Client: The target is a ribbon-helix-helix domain-containing protein from Hyphomicrobiales, possibly just one domain of it. Its sequence is: MTVKRSLSIRGHRTSITLEEAFWRRLNALARERSITTAELVAEIDGARDAKVNLSSALRVHLLEEALERQKDESGSRDRDPL

The starting binder is an antibody Fv, numbered sequentially along each of its heavy and light chains: VH: QVQLKESGPGLVAPSQSLSITCTVSGFLLSQRYINWVRQPPGKGLEWLGMIELFGFTIYNSALKSRLSISKDNSKSQVFLKMNSLHTDDTARYYCARQQADVFFYWGQGTTLTVSS VL: DIQMTQSPASLSASVGETVTITCRASGNINKRVAWYQQKQGKSPQLLVYYAGNLADGVPSRFSGSGSGTQYSLKINSLQPEDFGSYYCQHLRVLGTTFGGGTKLEIK

The two are predicted to dock like this:
């Protein structure tokens, strides 16, 4: 089920629609990074290609972050600050 | 062991293009973000841009029109291109591995001189 | 974008002294700051991340602190190998900004 939410992004009201699992992961990622969800969304919005809608950019970013957490195949221990 | 090594042309004429390669080992490019940073002689660090796991790129806004970052995961290589070079682009160029926002591993850097 | 104003630009100190380098952000960065050391002719090396976490292998005489807009790197009992340049960095998920740097010279 998708949930529509309105956020203030760089002084503008922006609506995003995400499946609840993505919304929960977005909030968790923001907490892990010690920023608000609105700040995290603003960072992703500012970095995205203008052709990609914001909800799609958020889902893609959350997938990349999940993959980035995997350990190196070399067996090196990466630091996890959180 | 995680390693990054930059290689480039060393000397390039103004108005030409730069191409620098970052070759990595000890990890998969499909699992880590790579950033480019430069340092003009005697000056501070300047972030240039980054490439995400799926190849999306983010650039320093002041340089965006001249920069292109790409990679080849199968060759363990990340590429930095910069067009329309000026003498102010003379610097040491680094690639760095990002994880959780932090740059834990850096290459040794390669020096580019832009001169006639 | 957040600007990182680092001070002092240069600093001279004797072995055994305690020095503090500061970094001010143009807005609240919620401890999202890292500190790097760069010795002459070498690449930067991580010292501190998320304001106060010491990277592996970094001597305990280094420490980071701060909150909001004000952050500091402190070096207790300065050693000859500590001379070089120091940089703060604003940690962002996508993209980043460095402070202008501090050159530490040992008397």
């Amino acid at each position: 089920m998708t949930v529509k939410r309105s956020l203030s992004i760089r002084g503008h009201r922006t609506s995003i629609t995400l499946e609840e699992a993505f919304w929960r992961r977005l909030n968790a990622l923001a907490r892990e990074r010690s920023i608000t969800t609105a700040e995290l969304v603003a960072e992703i919005d500012g970095a995205r290609d203008a052709k990609v809608n914001l909800s799609s950019a958020l889902r893609v970013h959350l997938l990349e972050e999940a993959l980035e957490r995997q350990k190196d195949e070399s067996g090196s221990r990466d630091r996890d600050p959180l | 062991q995680v390693q990054l090594k930059e290689s480039g042309p060393g000397l390039v004429a103004p108005s030409q293009s730069l191409s620098i390669t970052c070759t990595v080992s000890g990890f998969l490019l499909s699992q880590r973000y790579i950033n480019w940073v430069r340092q003009p002689p005697g000056k501070g660090l300047e972030w240039l841009g980054m490439i995400e796991l799926f190849g999306f790129t983010i650039y320093n806004s002041a340089l965006k029109s001249r920069l292109s970052i790409s990679k080849d995961n199968s060759k363990s290589q990340v590429f930095l291109k910069m067009n329309s070079l000026h003498t102010d682009d003379t610097a040491r160029y680094y690639c760095a591995r990002q994880q959780a926002d932090v740059f834990f591993y850096w290459g040794q850097g390669t020096t580019l001189t832009v001169s006639s | 974008d957040i600007q990182m104003t680092q001070s002092p630009a240069s600093l001279s100190a004797s072995v055994g002294e305690t020095v503090t380098i500061t970094c001010r952000a143009s807005g609240n960065i919620n401890k999202r700051v890292a500190w790097y050391q760069q010795k002459q002719g070498k690449s930067p090396q991580l010292l501190v991340y998320y304001a106060g976490n010491l990277a592996d292998g970094v001597p305990s005489r280094f420490s980071g602190s701060g909150s909001g807009t004000q952050y500091s790197l402190k070096i207790n009992s300065l050693q000859p190998e500590d001379f070089g340049s120091y940089y703060c960095q604003h940690l962002r998920v996508l993209g980043t900004t460095f402070g202008g740097g501090t050159k530490l010279e040992i008397k």

Where does it sit?

Consultant: Across target helices bearing Arg33, Glu43, Glu64, Glu65 and Glu68, and along the loop running from Gln70 to the C terminus. All structures and outcomes here are computed predictions, not laboratory measurements.

Client: What happens with heavy Phe104 to Glu? This CDR-H3 residue has no consistent target contact.

Consultant: The design ranks lower than the start and has no reliable pose. Contacts don't explain that, though the ring may support the loop.

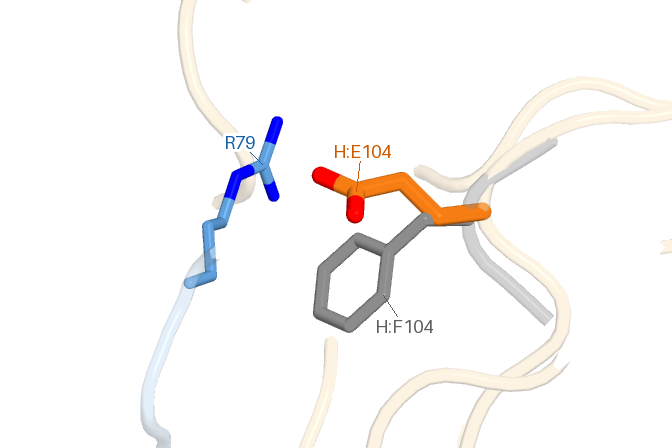
Heavy Phe104 to Glu is overlaid on the earlier pose near target Arg79, with the old side chain gray, the new one orange and the target blue. These views use one predicted model apiece and draw its polar contacts as dashes; only those that persist from model to model count as bonds in the text.

Client: And light Tyr49 to Ile, a framework position also without a lasting contact?

Consultant: It ranks lower too, and cannot be placed with confidence. The tyrosine perhaps helps shape the neighboring loops.

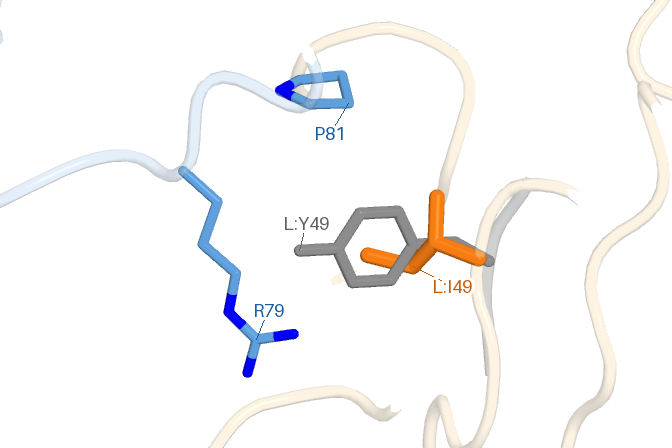
Light Tyr49 to Ile is overlaid on the earlier pose near target Arg79 and Pro81.

Client: Heavy Tyr33 in CDR-H1 hydrogen-bonds to target Glu65. What about Tyr33 to Leu?

Consultant: That ranks lower, with an uncertain pose. Leucine has no hydroxyl to offer the carboxylate, a plausible cause.

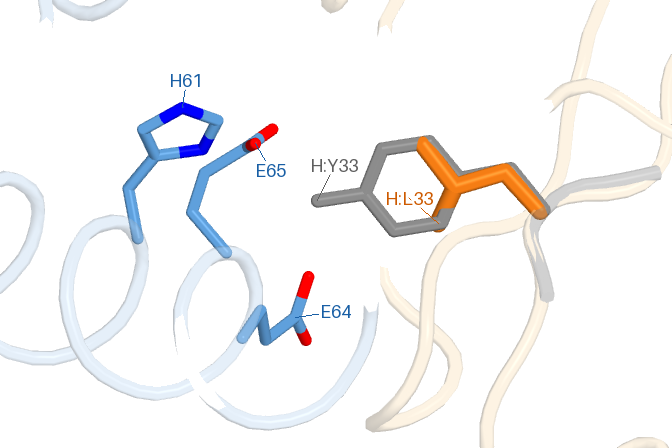
Heavy Tyr33 to Leu is overlaid on the earlier pose beside target His61, Glu64 and Glu65.

Client: Heavy Phe54 in CDR-H2 rests against target Leu63, Glu64 and Leu67, and its backbone bonds to Glu64. How does Phe54 to Leu fare?

Consultant: Lower, so the start remains the current lead. No dependable pose emerges, but leucine probably covers this largely nonpolar patch less fully than a ring.

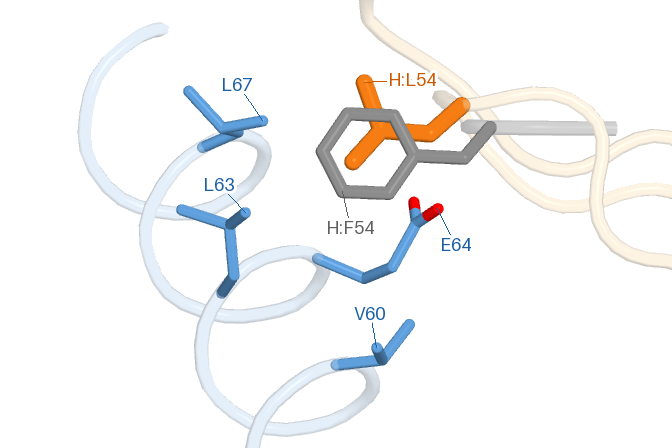
Heavy Phe54 to Leu is shown with target Val60, Leu63, Glu64 and Leu67.

Client: Heavy Gln98 in CDR-H3 only grazes target Glu68. What does Gln98 to Arg do?

Consultant: It ranks higher and becomes the current lead. The arginine forms salt bridges with target Glu65 and Glu68, which apparently outweigh having target Arg33 nearby. Heavy Gln31 and Arg32 also pick up bonds to the backbone of target Arg69.

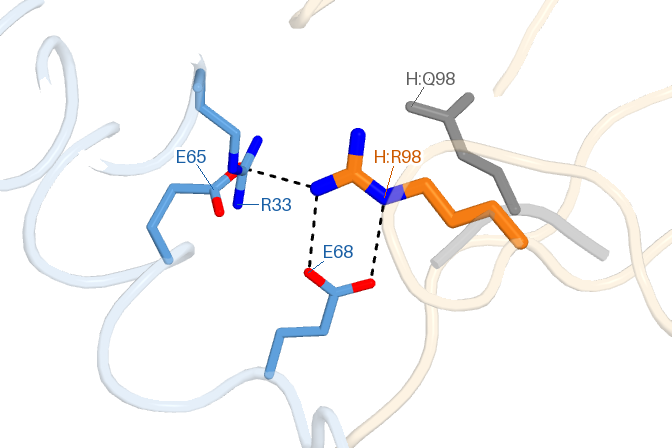
Heavy Gln98 to Arg is shown with target Arg33, Glu65 and Glu68.

Client: Heavy Glu52 in CDR-H2 lies against target Glu64. What about Glu52 to Arg?

Consultant: This design ranks far higher and takes over as the current lead. Arg52 still touches Glu64 but now forms a salt bridge, and turning repulsion into attraction likely explains the gain. The pose also shifts, bringing heavy Phe27 against target Asp72.

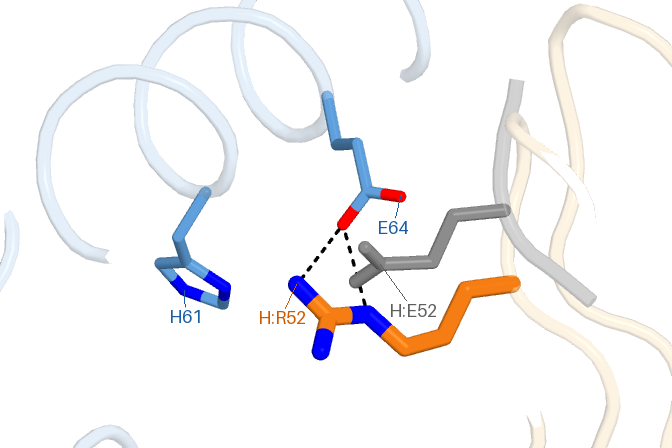
Heavy Glu52 to Arg is shown with target His61 and Glu64.

Client: Light Leu94 in CDR-L3 contacts target Ile44, Ala47 and His61, with a backbone bond to Glu43. And Leu94 to Phe?

Consultant: It ranks about level, so leucine stays. The ring keeps those contacts and also leans on Glu43, suggesting that extra bulk fits but adds little.

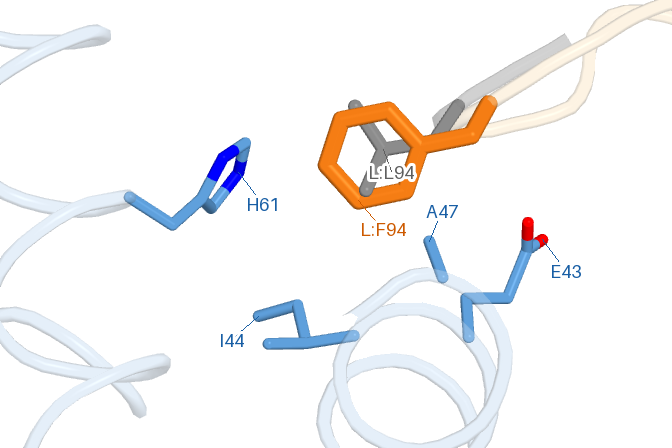
Light Leu94 to Phe is shown with target Glu43, Ile44, Ala47 and His61.

Client: Light Tyr50 in CDR-L2 just brushes target Arg33. What follows from Tyr50 to Val?

Consultant: The ranking hardly moves, and the substitution is not kept. Valine makes no regular contact, while heavy Phe104 and light Tyr49 meet target Pro81 and Leu82, respectively. The Tyr50 ring seems dispensable.

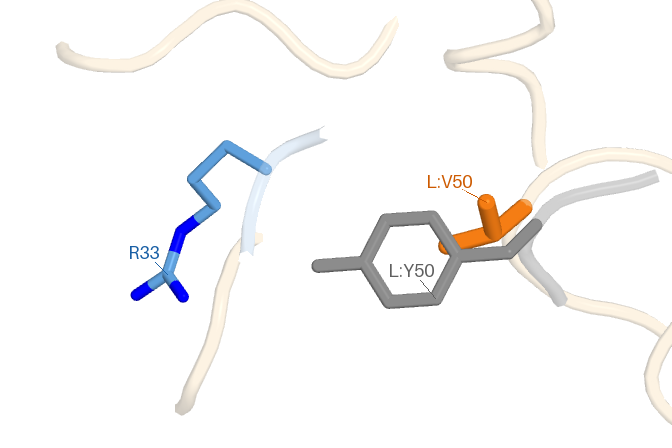
Light Tyr50 to Val is shown with target Arg33.

Client: Heavy Arg32 in CDR-H1 lies on target Glu68, bonds to the backbones of Glu68 and Gln70, and pairs with Asp72. How about Arg32 to Asp?

Consultant: It ranks lower than the current lead. Aspartate loses those interactions and puts a negative charge near Glu68. The pose shifts, and heavy Phe27 and Arg97 both lose target Asp72, so the charge reversal seems to unsettle its neighbors too.

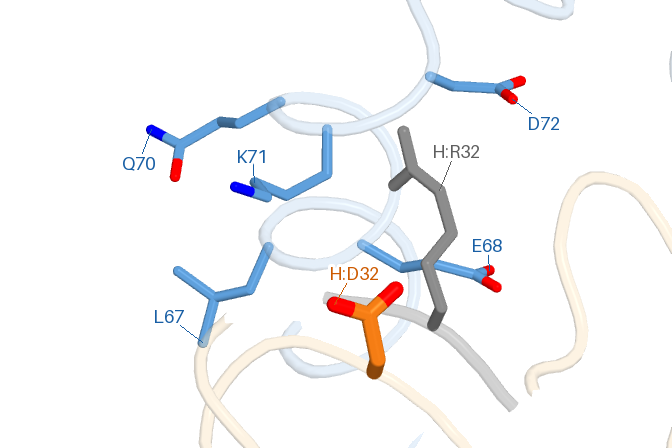
Heavy Arg32 to Asp is shown with target Leu67, Glu68, Gln70, Lys71 and Asp72.

Client: In CDR-H3, heavy Arg97 forms a salt bridge with target Asp72, and heavy Ala100 skims target Arg33 and Glu68. What about Arg97 to Asn with Ala100 to Ile?

Consultant: Together they rank lower. Asn97 has no stable contact, Ile100 still only skims the surface, and heavy Tyr33 loses its bond to target Glu65. The missing salt bridge may matter, but the two substitutions cannot be judged separately.

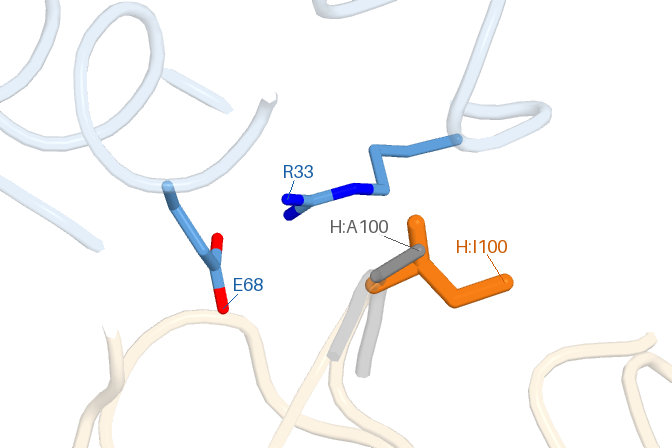
Heavy Ala100 to Ile is shown with target Arg33 and Glu68.

Client: Heavy Gln31 in CDR-H1 touches and hydrogen-bonds to target Gln70. What if Gln31 to Phe comes with heavy Arg97 to His, at that same salt bridge?

Consultant: The result is roughly a tie, and neither is carried forward. Phe31 lies against target Leu67 and Gln70, and His97 hydrogen-bonds to Asp72. Heavy Gly26 and Gln99 gain bonds to the target backbone while heavy Arg98 loses its bridge to Glu65, so gains and losses may cancel.

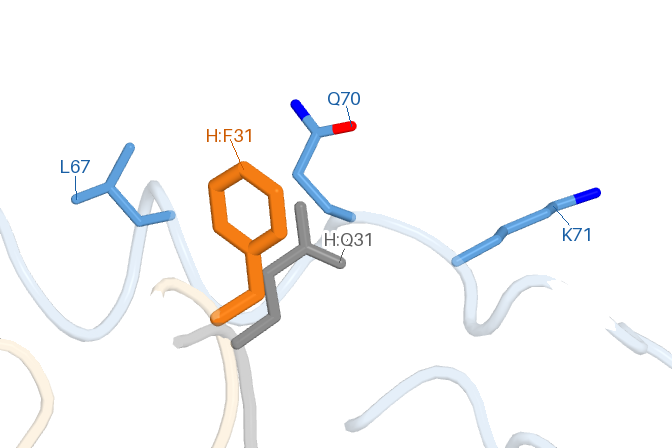
Heavy Gln31 to Phe is shown with target Leu67, Gln70 and Lys71.

Client: Light Arg32 in CDR-L1 bonds to the backbone of target Arg33. What does Arg32 to Lys give?

Consultant: A design that ranks lower, despite new contacts elsewhere with target Pro81 and Leu82. Lysine keeps the bond, but its charge sits close to that of Arg33, and repulsion may be the cost.

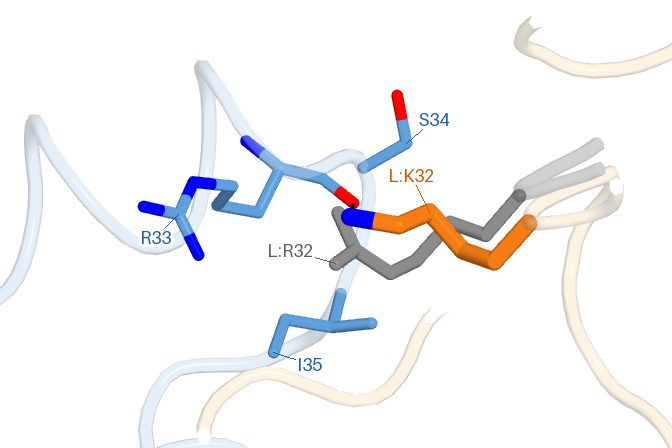
Light Arg32 to Lys is shown with target Arg33, Ser34 and Ile35.

Client: Nearby, light Asn30 bonds to the backbone of target Ser34. How about Asn30 to Tyr with light Arg32 to Pro?

Consultant: That pair ranks lower. Tyr30 meets target Ile35 and Glu39, but Pro32 scarcely reaches Ser34, and both backbone bonds disappear. Light Leu94 and heavy Ile58 lose contacts as well. Lost bonds or a loop altered by proline could be responsible, though neither substitution is isolated.

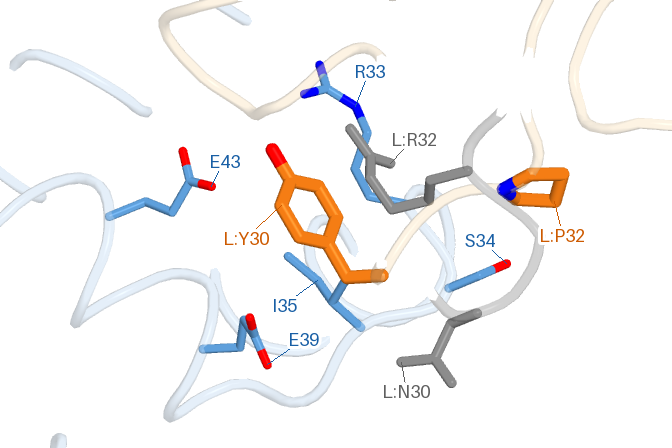
Light Asn30 to Tyr and Arg32 to Pro are shown with target Arg33, Ser34, Ile35, Glu39 and Glu43.

Client: Heavy Leu53 in CDR-H2 touches target Glu64 and Leu67, with a backbone bond to Glu64. What about Leu53 to Ile plus heavy Gln31 to Asn, at the contact with target Gln70?

Consultant: This ranks higher and becomes the current lead. Ile53 keeps leucine's contacts and adds target Glu68, while the shorter Asn31 gives up its bond and only grazes the target. Heavy Tyr33, Gln99 and Ala100 gain interactions with target Glu65, Glu68 and Leu82, respectively. A closer fit along the helix is plausible, but neither substitution can take sole credit.

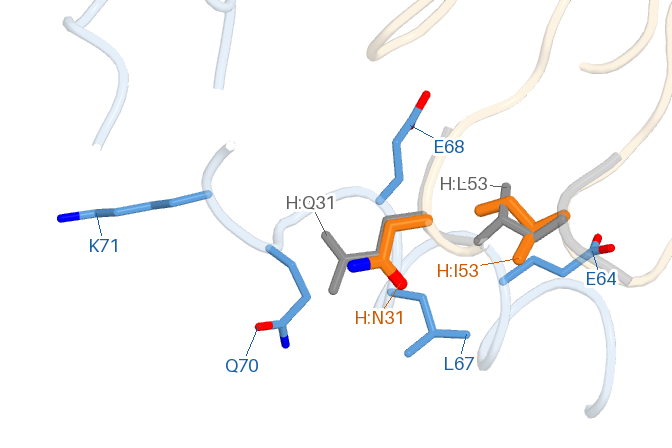
Heavy Leu53 to Ile and Gln31 to Asn are shown with target Glu64, Leu67, Glu68, Gln70 and Lys71.

Client: Heavy Ala100 now touches target Leu82 and bonds through its backbone to Glu68. And Ala100 to Gly?

Consultant: It ranks about the same, so alanine stays. Glycine makes only faint contact, and heavy Gln99 trades target Glu68 for Pro81. These particular contacts appear to be replaceable.

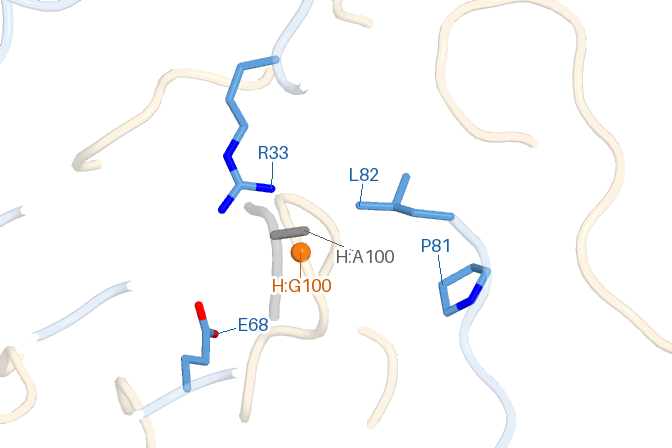
Heavy Ala100 to Gly is shown with target Arg33, Glu68, Pro81 and Leu82.

Client: Which design is best overall?

Consultant: The one carrying heavy Gln31 to Asn, Glu52 to Arg, Leu53 to Ile and Gln98 to Arg, with the light chain unchanged. It ranks far higher than the start, and its interface is predicted with confidence. Its sequence is: VH: QVQLKESGPGLVAPSQSLSITCTVSGFLLSNRYINWVRQPPGKGLEWLGMIRIFGFTIYNSALKSRLSISKDNSKSQVFLKMNSLHTDDTARYYCARRQADVFFYWGQGTTLTVSS VL: DIQMTQSPASLSASVGETVTITCRASGNINKRVAWYQQKQGKSPQLLVYYAGNLADGVPSRFSGSGSGTQYSLKINSLQPEDFGSYYCQHLRVLGTTFGGGTKLEIK

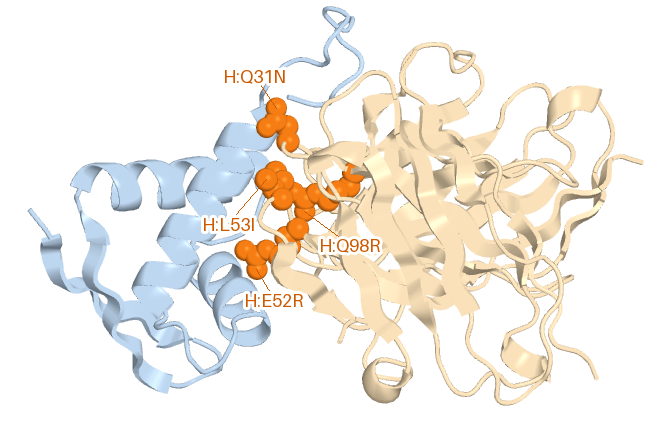
The whole final complex has the target in pale blue and the binder in pale orange, with side chains that differ from the start as orange spheres.

Client: So what does this target want from a binder?

Consultant: Chiefly, the predictions favor positive charge facing its acidic residues: heavy Arg52 at target Glu64, heavy Arg98 at Glu65 and Glu68, and heavy Arg32 at Asp72. Heavy position 97 seems to need a side chain that reaches Asp72, either arginine or possibly histidine.

Around those charges, they favor a hydrogen-bonding tyrosine at heavy 33, a branched nonpolar residue at heavy 53 and an aromatic ring at heavy 54. On the light chain, arginine is preferred at 32, and either leucine or phenylalanine suits 94. Heavy Phe104 and light Tyr49 look idle at first, yet the substitutions there rank lower, and both touch the target's tail in the final model.

Heavy 31, heavy 100 and light 50 allow some variation. The predictions argue against acidic side chains facing the acidic helix, leucine in place of the rings at heavy 33 and 54, and lysine at light 32 beside target Arg33.